# Shaping a minibinder against a LysR-type helix-turn-helix protein

The target is an HTH LysR-type domain-containing protein from Klebsiella pneumoniae. Its binding site spans helical surfaces and nearby loops, mixing aromatic, small polar and basic side chains.

Target sequence: MKPLLDVLVILDALEKEGSFAAASAKLFKTPSALSYTIHRLESDLNIQLLDRSGHRARFTPSGQMLLEKGREVLHIARELEIRAVKLQQGGRIAFVWRWTAPFPWRCSRRQSRHFINNSR

Starting 94-residue minibinder: SIKEEKIDLLLELARKYAKNALKPIELPKSKEEKRKVAKTLVSFFVSDVVDEVSELSDEAFDKFKEPFTEYLTNPDEISFDEFAKKAREEMLAI

Predicted starting complex, target first:
């Protein structure tokens, strides 16, 4: 499950930033780390998330679905973290599930960028 | 020539990209896995830069991709300058 969440963050950054290099910079990860993370999920599920057949990377139908539904999943996961932290502040047991490397979308401002064609 | 200018721009952009992409990460262990990751890196690089060098033909991009994949797979065996010289010669020959 963690590899899926990591890939969802990458896909969201790719769409918002409009390039792989810009997504790498925003996430504070090397291009190798991003490439490996995507490749690993594609191999584990035996699918393609990005169509690399031309000279422009595009979301496949699976990639587009994960981008669109993945934003909902990331929103819920963020809400769970916030609620768990608030409960812990009352002297309760610390919540152990935390992917707390700074999650830029909580503070990010939307920018118009078009890395990959959407099916809008 | 515009072709030579765009080939040299592509190679300069590739140099900057490779410097960042090759920062140490202990992720892939096998050469086959390293090669698959390298192919993805090259694909994303080309996608990021294709508009800046759009005068280059599809064949020129194809001649660039494989040598760059080999370089990124084996950076200790092939220097960037060796890759760039080979790729430039092949792209100019088209």
């Amino acid at each position: 499950m963690k590899p899926l969440l990591d890939v969802l963050v990458i896909l969201d950054a790719l769409e918002k930033e409009g390039s792989f290099a810009a997504a790498s910079a925003k996430l504070f990860k090397t291009p190798s780390a991003l490439s490996y993370t995507i490749h690993r999920l594609e191999s584990d599920l035996n699918i393609q998330l990005l169509d690399r057949s031309g000279h422009r990377a595009r979301f496949t139908p699976s990639g587009q679905m994960l981008l669109e539904k993945g934003r909902e999943v990331l929103h819920i996961a963020r809400e769970l973290e916030i609620r768990a932290v608030k409960l812990q502040q009352g002297g309760r047991i610390a919540f152990v599930w935390r992917w707390t490397a700074p999650f830029p979308w909580r503070c990010s401002r939307r920018q118009s960028r078009h890395f990959i064609n959407n099916s809008r | 020539s515009i072709k030579e200018e765009k080939i040299d721009l592509l190679l300069e952009l590739a140099r900057k990209y490779a410097k960042n992409a090759l920062k140490p990460i202990e992720l892939p262990k096998s050469k086959e896995e390293k090669r698959k990751v390298a192919k993805t890196l090259v694909s994303f690089f080309v996608s990021d830069v294709v508009d800046e060098v759009s005068e280059l033909s599809d064949e020129a991009f194809d001649k660039f991709k494989e040598p760059f994949t080999e370089y990124l797979t084996n950076p200790d065996e092939i220097s960037f300058d060796e890759f760039a010289k080979k790729a430039r010669e092949e792209m100019l020959a088209i």

Binder helix 1 lies against target Thr30, Pro31, Ser32, Ala33 and Tyr36. Helix 2 runs past target Ser35, His39 and Phe20 to the loop carrying Arg52, His55 and Arg56, and helix 3 meets that same His55.

Each round mutates the reference, meaning the best design so far. All structures and binding effects here are computed estimates, and confirming them would take experiments.

## The edges of the interface

Round 1 combines A21Y and D51R. Binder Ala21 makes a backbone hydrogen bond to target Ser32, and binder Asp51 forms a salt bridge with target Arg56. The variant greatly underperforms in silico and has no reliable docked structure. Arginine may repel Arg56, and tyrosine may crowd the Ser32 surface.

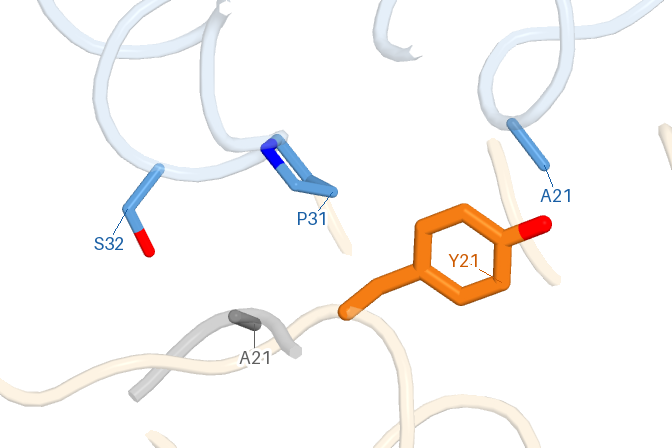
A21Y near target Ala21, Pro31 and Ser32, with the old side chain gray, the new one orange and target residues blue. In every panel, a dashed line is a polar contact in that particular model; the text follows the consensus of the predictions, so the two can differ.

Round 2 tries N20M and E33L. Binder Asn20 only grazes target Thr30 and Pro31, while binder Glu33 has no lasting partner on the target. The pair falls far below the reference in silico, and its placement is uncertain. Such sparse original contacts do not explain the loss.

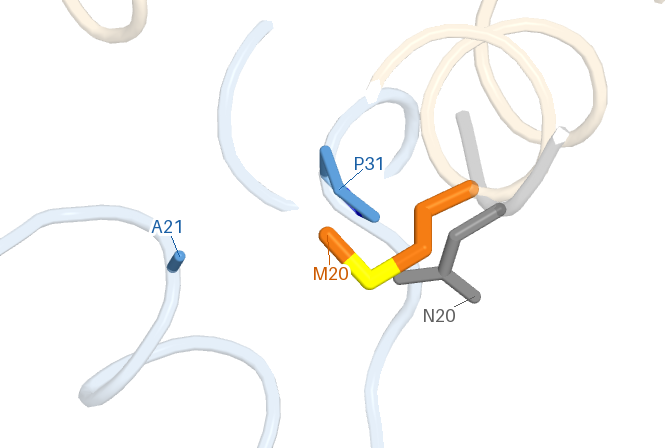
N20M overlaid on the reference pose, beside target Ala21 and Pro31.

Round 3 makes D58L and K65Q around target His55, which rests against binder Asp58 and hydrogen-bonds with binder Lys65. In silico, this design underperforms by a wide margin. No clear binding mode emerges, perhaps because the histidine loses a suitable polar environment.

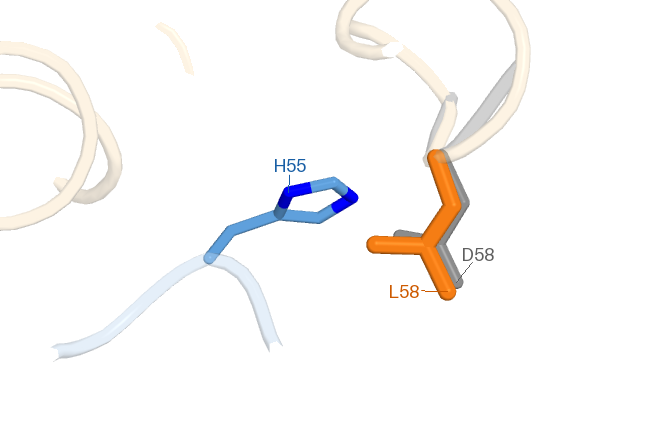
D58L overlaid on the reference pose, next to target His55.

In round 4, A21L and K65R replace the binder alanine whose backbone bonds to target Ser32 and the lysine that bonds to target His55. The result underperforms in silico, with no dependable pose. Both replacements are larger, so either may fit poorly.

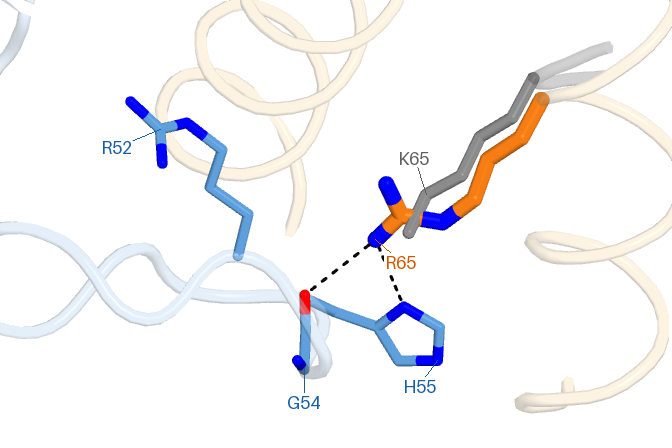
K65R beside target Arg52, Gly54 and His55.

Round 5 pairs V37E with D58P. Binder Val37 touches target Tyr36 and makes a backbone hydrogen bond to Ser35, while binder Asp58 contacts target His55. The variant underperforms in silico and cannot be placed with confidence. A charge may be unwelcome beside the tyrosine ring, or proline may distort helix 3.

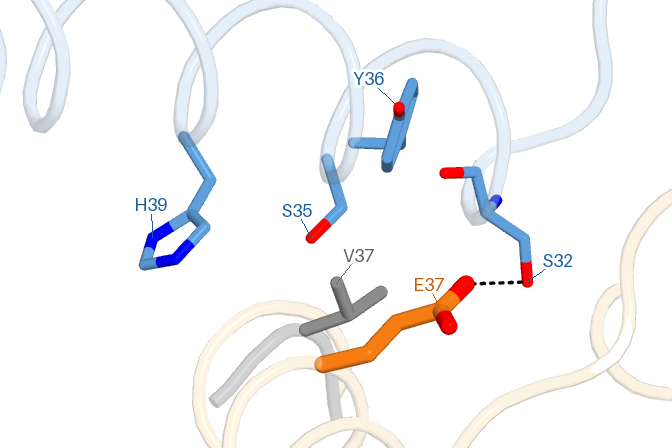
V37E among target Ser32, Ser35, Tyr36 and His39.

## The middle of helix 2 and its flanks

Round 6 introduces F44L and S47L. Binder Phe44 sits against target Phe20 and Leu50. Binder Ser47 lies along target Arg56 and Ala57, hydrogen-bonding to the backbones of His55 and Ala57. The double mutant underperforms heavily in silico, leaving its docking unresolved. Losing the aromatic ring, the hydroxyl or both could be responsible.

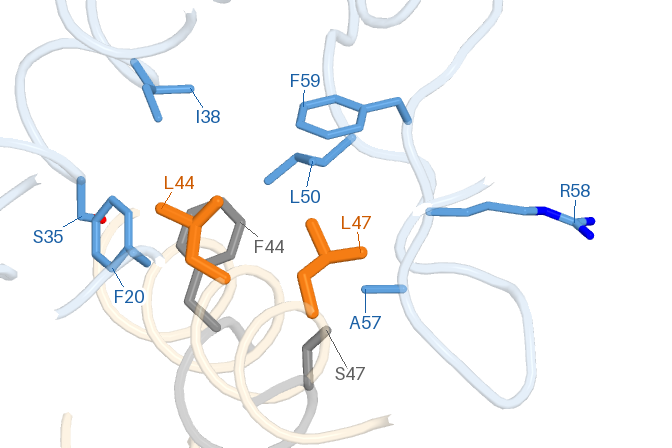
F44L and S47L with target Phe20, Ser35, Leu50 and Ala57.

Round 7 tests Y17H and V46Y. Binder Tyr17 leans on target Pro31, and binder Val46 on target His55. The computed result is far poorer than the reference, with no trustworthy complex. Histidine may cover the proline less well, and tyrosine may be too bulky beside the loop.

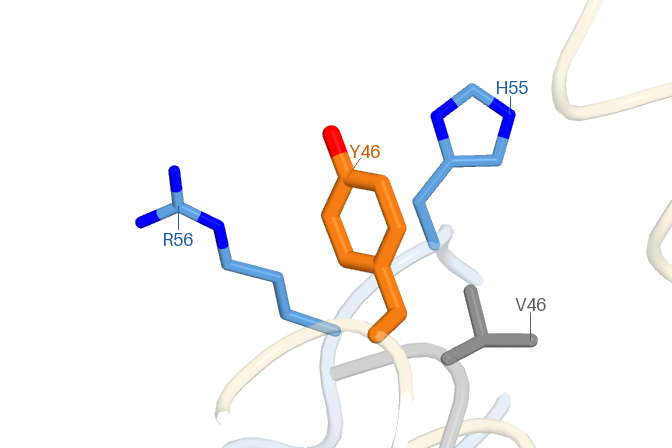
V46Y near target His55 and Arg56.

Round 8 brings N20T and K65M. Binder Asn20 brushes target Thr30 and Pro31, and binder Lys65 hydrogen-bonds to target His55. This design strongly underperforms in silico and finds no settled pose. Methionine cannot replace lysine's hydrogen bond, a plausible cost, although the threonine may also contribute.

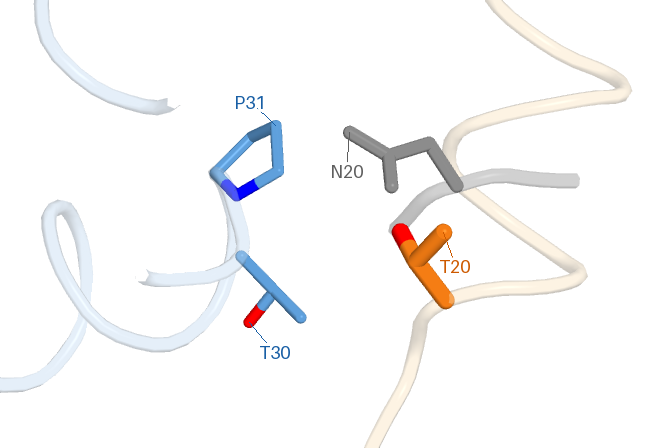
N20T beside target Thr30 and Pro31.

In round 9, S47N alters the binder serine bonded to the target loop's backbone, and F61N replaces a ring resting on target His55. In silico the pair underperforms severely. Its binding geometry is uncertain, but asparagine may be too long at position 47 and offer too little surface at 61.

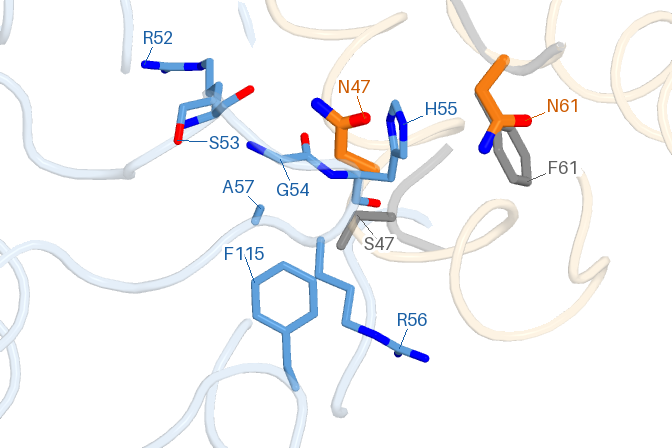
S47N and F61N overlaid on the reference pose, along the target loop from Arg52 to Ala57.

Round 10 combines L27V and D48S. Binder Leu27 contacts target Tyr36. Binder Asp48 touches target Ser19 and Phe20 and hydrogen-bonds to the backbone of Phe20 and Ala21. The variant greatly underperforms in silico, without a credible pose. Carboxylates suit the exposed amides at the start of a helix, so serine may be a poor substitute, and valine may fall short of Tyr36.

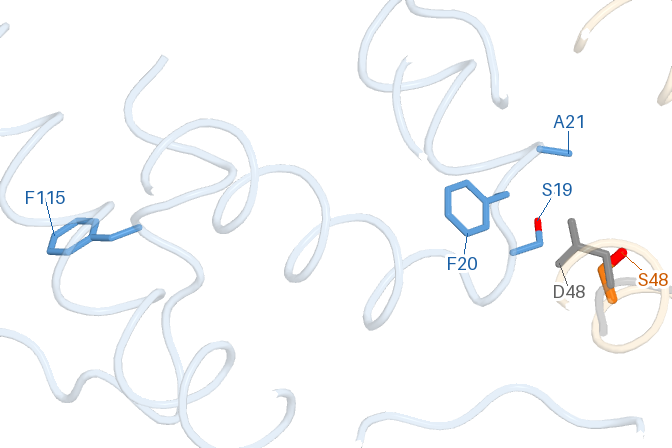
D48S near target Ser19, Phe20 and Ala21.

Round 11 applies F44D and S47L, still to the starting design. Binder Phe44 touches target Phe20 and Leu50, and binder Ser47 bonds to the backbones of target His55 and Ala57. This variant outperforms in silico by a large margin and becomes the reference, carrying both mutations forward.

Binder Asp44 keeps contact with target Phe20, hydrogen-bonds to Ser35 and forms a salt bridge with Arg52. Binder Leu47 lies against the loop without serine's hydrogen bonds. The pose shifts: binder Tyr17 reaches target Ser32, Asn20 settles on target Thr30, and Thr40 trades contact with target Ser35 for a hydrogen bond to His39. Binder Val37 loses its bond to target Ser35, and Leu41 leaves target Pro31. Only position 44 differs from round 6, which isolates the advantage of aspartate over leucine, probably because it satisfies the neighbouring polar groups.

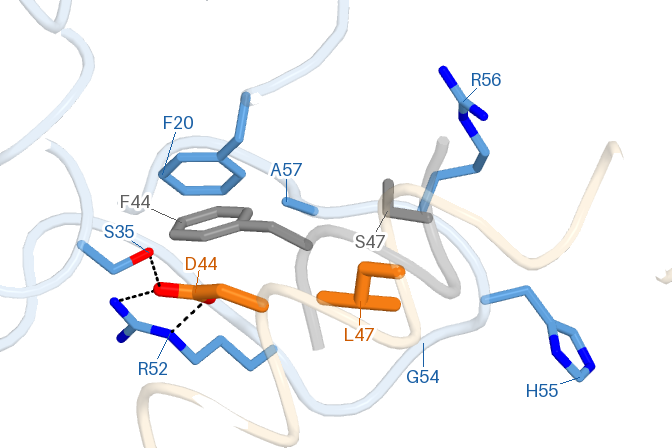
F44D and S47L with target Phe20, Ser35, Arg52 and His55 through Ala57.

Round 12 makes Y17W and D44E. Binder Tyr17 now covers target Pro31 and Ser32, while binder Asp44 engages target Phe20, Ser35 and Arg52. The pair underperforms sharply in silico, and no reliable complex is predicted. Glutamate keeps the charge but may overshoot its partners, or tryptophan may be too large for its site.

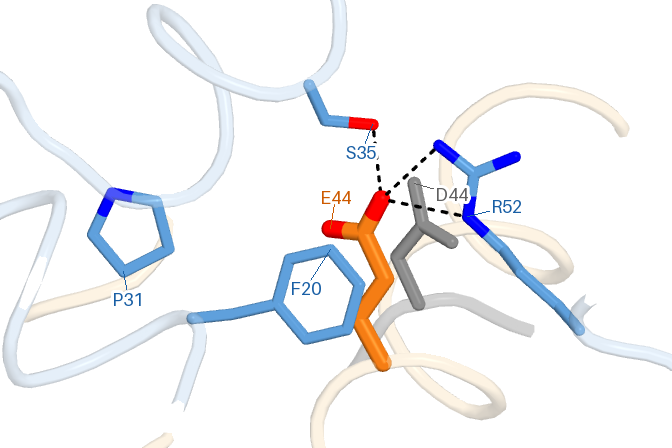
D44E among target Phe20, Pro31, Ser35 and Arg52.

## The target helix bearing Tyr36 and His39

Round 13 tries K36E and T40P. Binder Lys36 skims target His39 and Ser43, while binder Thr40 hydrogen-bonds to target His39 and touches Arg52. The variant roughly matches the reference in silico and is not kept. Binder Glu36 makes a backbone hydrogen bond to target His39, Pro40 retains both neighbours without threonine's bond, and Leu41 loses target Ser32. Gains and losses may cancel.

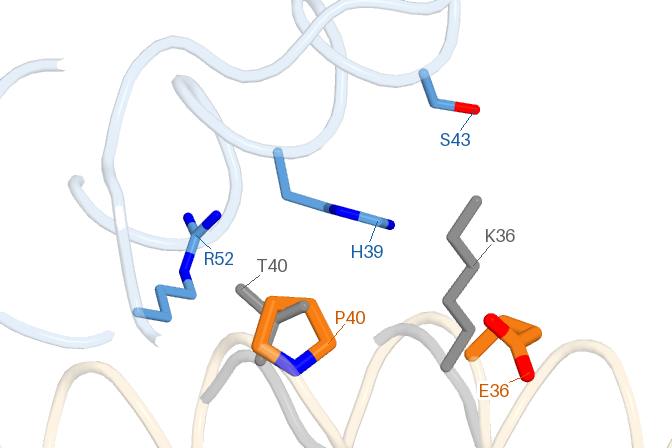
T40P and K36E near target His39, Ser43 and Arg52.

Round 14 pairs P24F with E90K, at binder positions that have no steady target contact. The design outperforms in silico, and both mutations enter the reference. Binder Phe24 now lies across target Ser32, Ala33 and Tyr36, and binder Leu27 regains Tyr36. Meanwhile binder Leu41 loses target Ser32, and binder Ser43 loses target Arg52. Since Lys90 still has no steady contact, the added aromatic packing is the likelier cause, though neither mutation is tested alone.

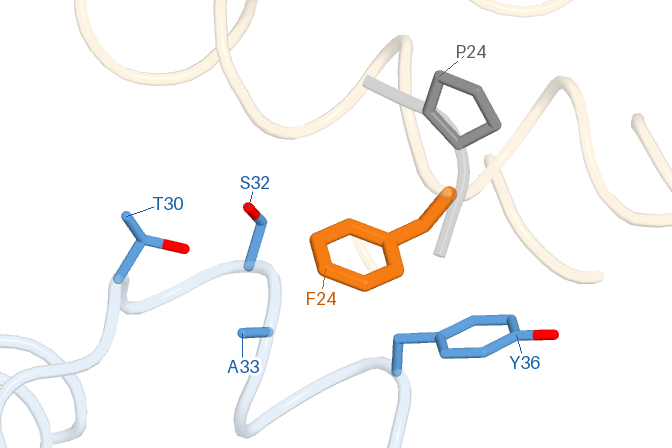
P24F beside target Thr30, Ser32, Ala33 and Tyr36.

Round 15 introduces N20T and T40A. Binder Asn20 rests on target Thr30, and binder Thr40 bonds to target His39 while touching Arg52. In silico the variant underperforms, so the reference stands. Binder Thr20 keeps target Thr30 and adds a hydrogen bond to Ser32, but Ala40 retains only packing with target His39. Proline also lacked the His39 bond in round 13, so lost contact with Arg52 may matter more, although a cost from Thr20 cannot be excluded.

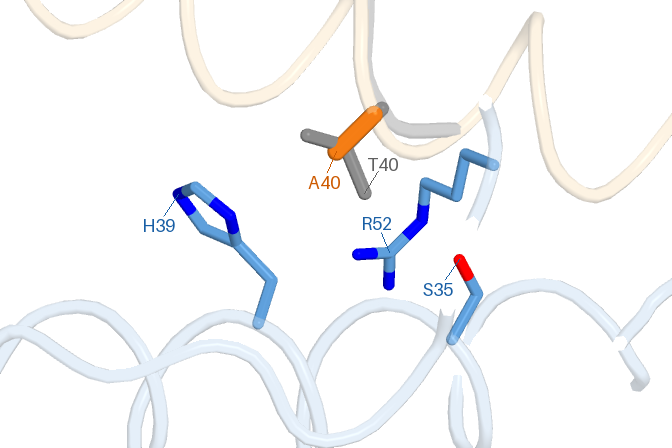
T40A with target Ser35, His39 and Arg52.

## Helix 2 from target His39 to the His55 loop

Round 16 combines K36E and L47S. Binder Lys36 only brushes target His39, and binder Leu47 lies against target Arg52, His55, Arg56 and Ala57. The variant far outperforms the reference in silico, and both mutations are kept.

Binder Ser47 recovers its hydrogen bonds to the backbones of target His55 and Ala57. Binder Ser43 and Val50 gain contact with target Arg52 and Arg56 respectively, and binder Asp58 now bonds to His55 through its backbone. Glu36 hardly touches the target and brought no net gain alongside T40P, so serine's close fit to the loop is the more probable explanation.

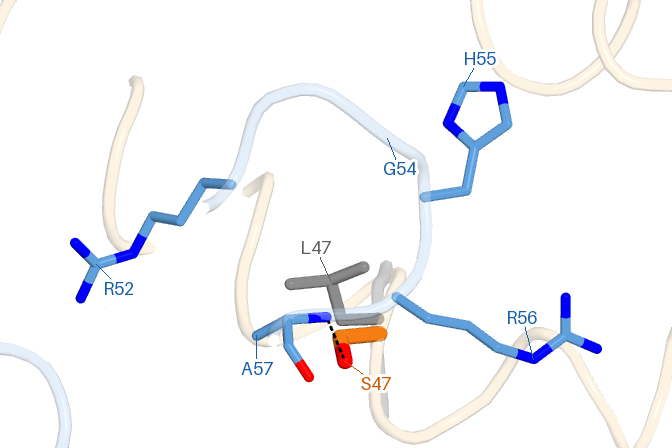
L47S beside target Arg52 and Gly54 through Ala57.

## The whole interface

The round 16 design is the best overall and far outperforms the start in silico. It carries P24F, K36E, F44D and E90K, with position 47 back to serine, and its interface is predicted with confidence.

Final sequence: SIKEEKIDLLLELARKYAKNALKFIELPKSKEEKREVAKTLVSDFVSDVVDEVSELSDEAFDKFKEPFTEYLTNPDEISFDEFAKKAREKMLAI

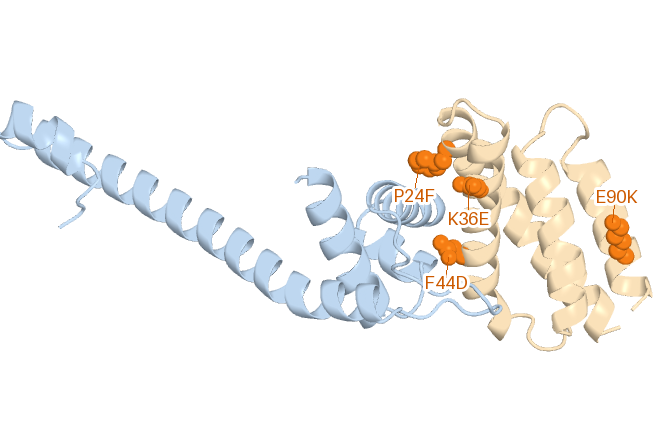
The final complex, with the target pale blue, the binder pale orange and side chains that differ from the start as orange spheres.

The predictions favor a row of short polar side chains on binder helix 2. Asp44 serves target Ser35 and Arg52, Ser47 bonds to the loop backbone, Asp48 meets the backbone of target Phe20 and Ala21, and Asp51 pairs with target Arg56. The evidence is strongest at positions 44 and 47.

Around that row, they favor aromatic and aliphatic packing from binder Tyr17, Phe24, Leu27, Val37 and Leu41 along the target helix from Pro31 to Tyr36. Binder position 40 appears to need enough side chain to reach both target His39 and Arg52, while binder Asp58, Phe61 and Lys65 surround target His55.

The changes to avoid are inferred from paired mutations and so are less certain. They include a positive charge facing target Arg56, extra bulk at binder positions 21, 46 and 47, leucine or glutamate at 44, and replacement of the helix 3 side chains around target His55.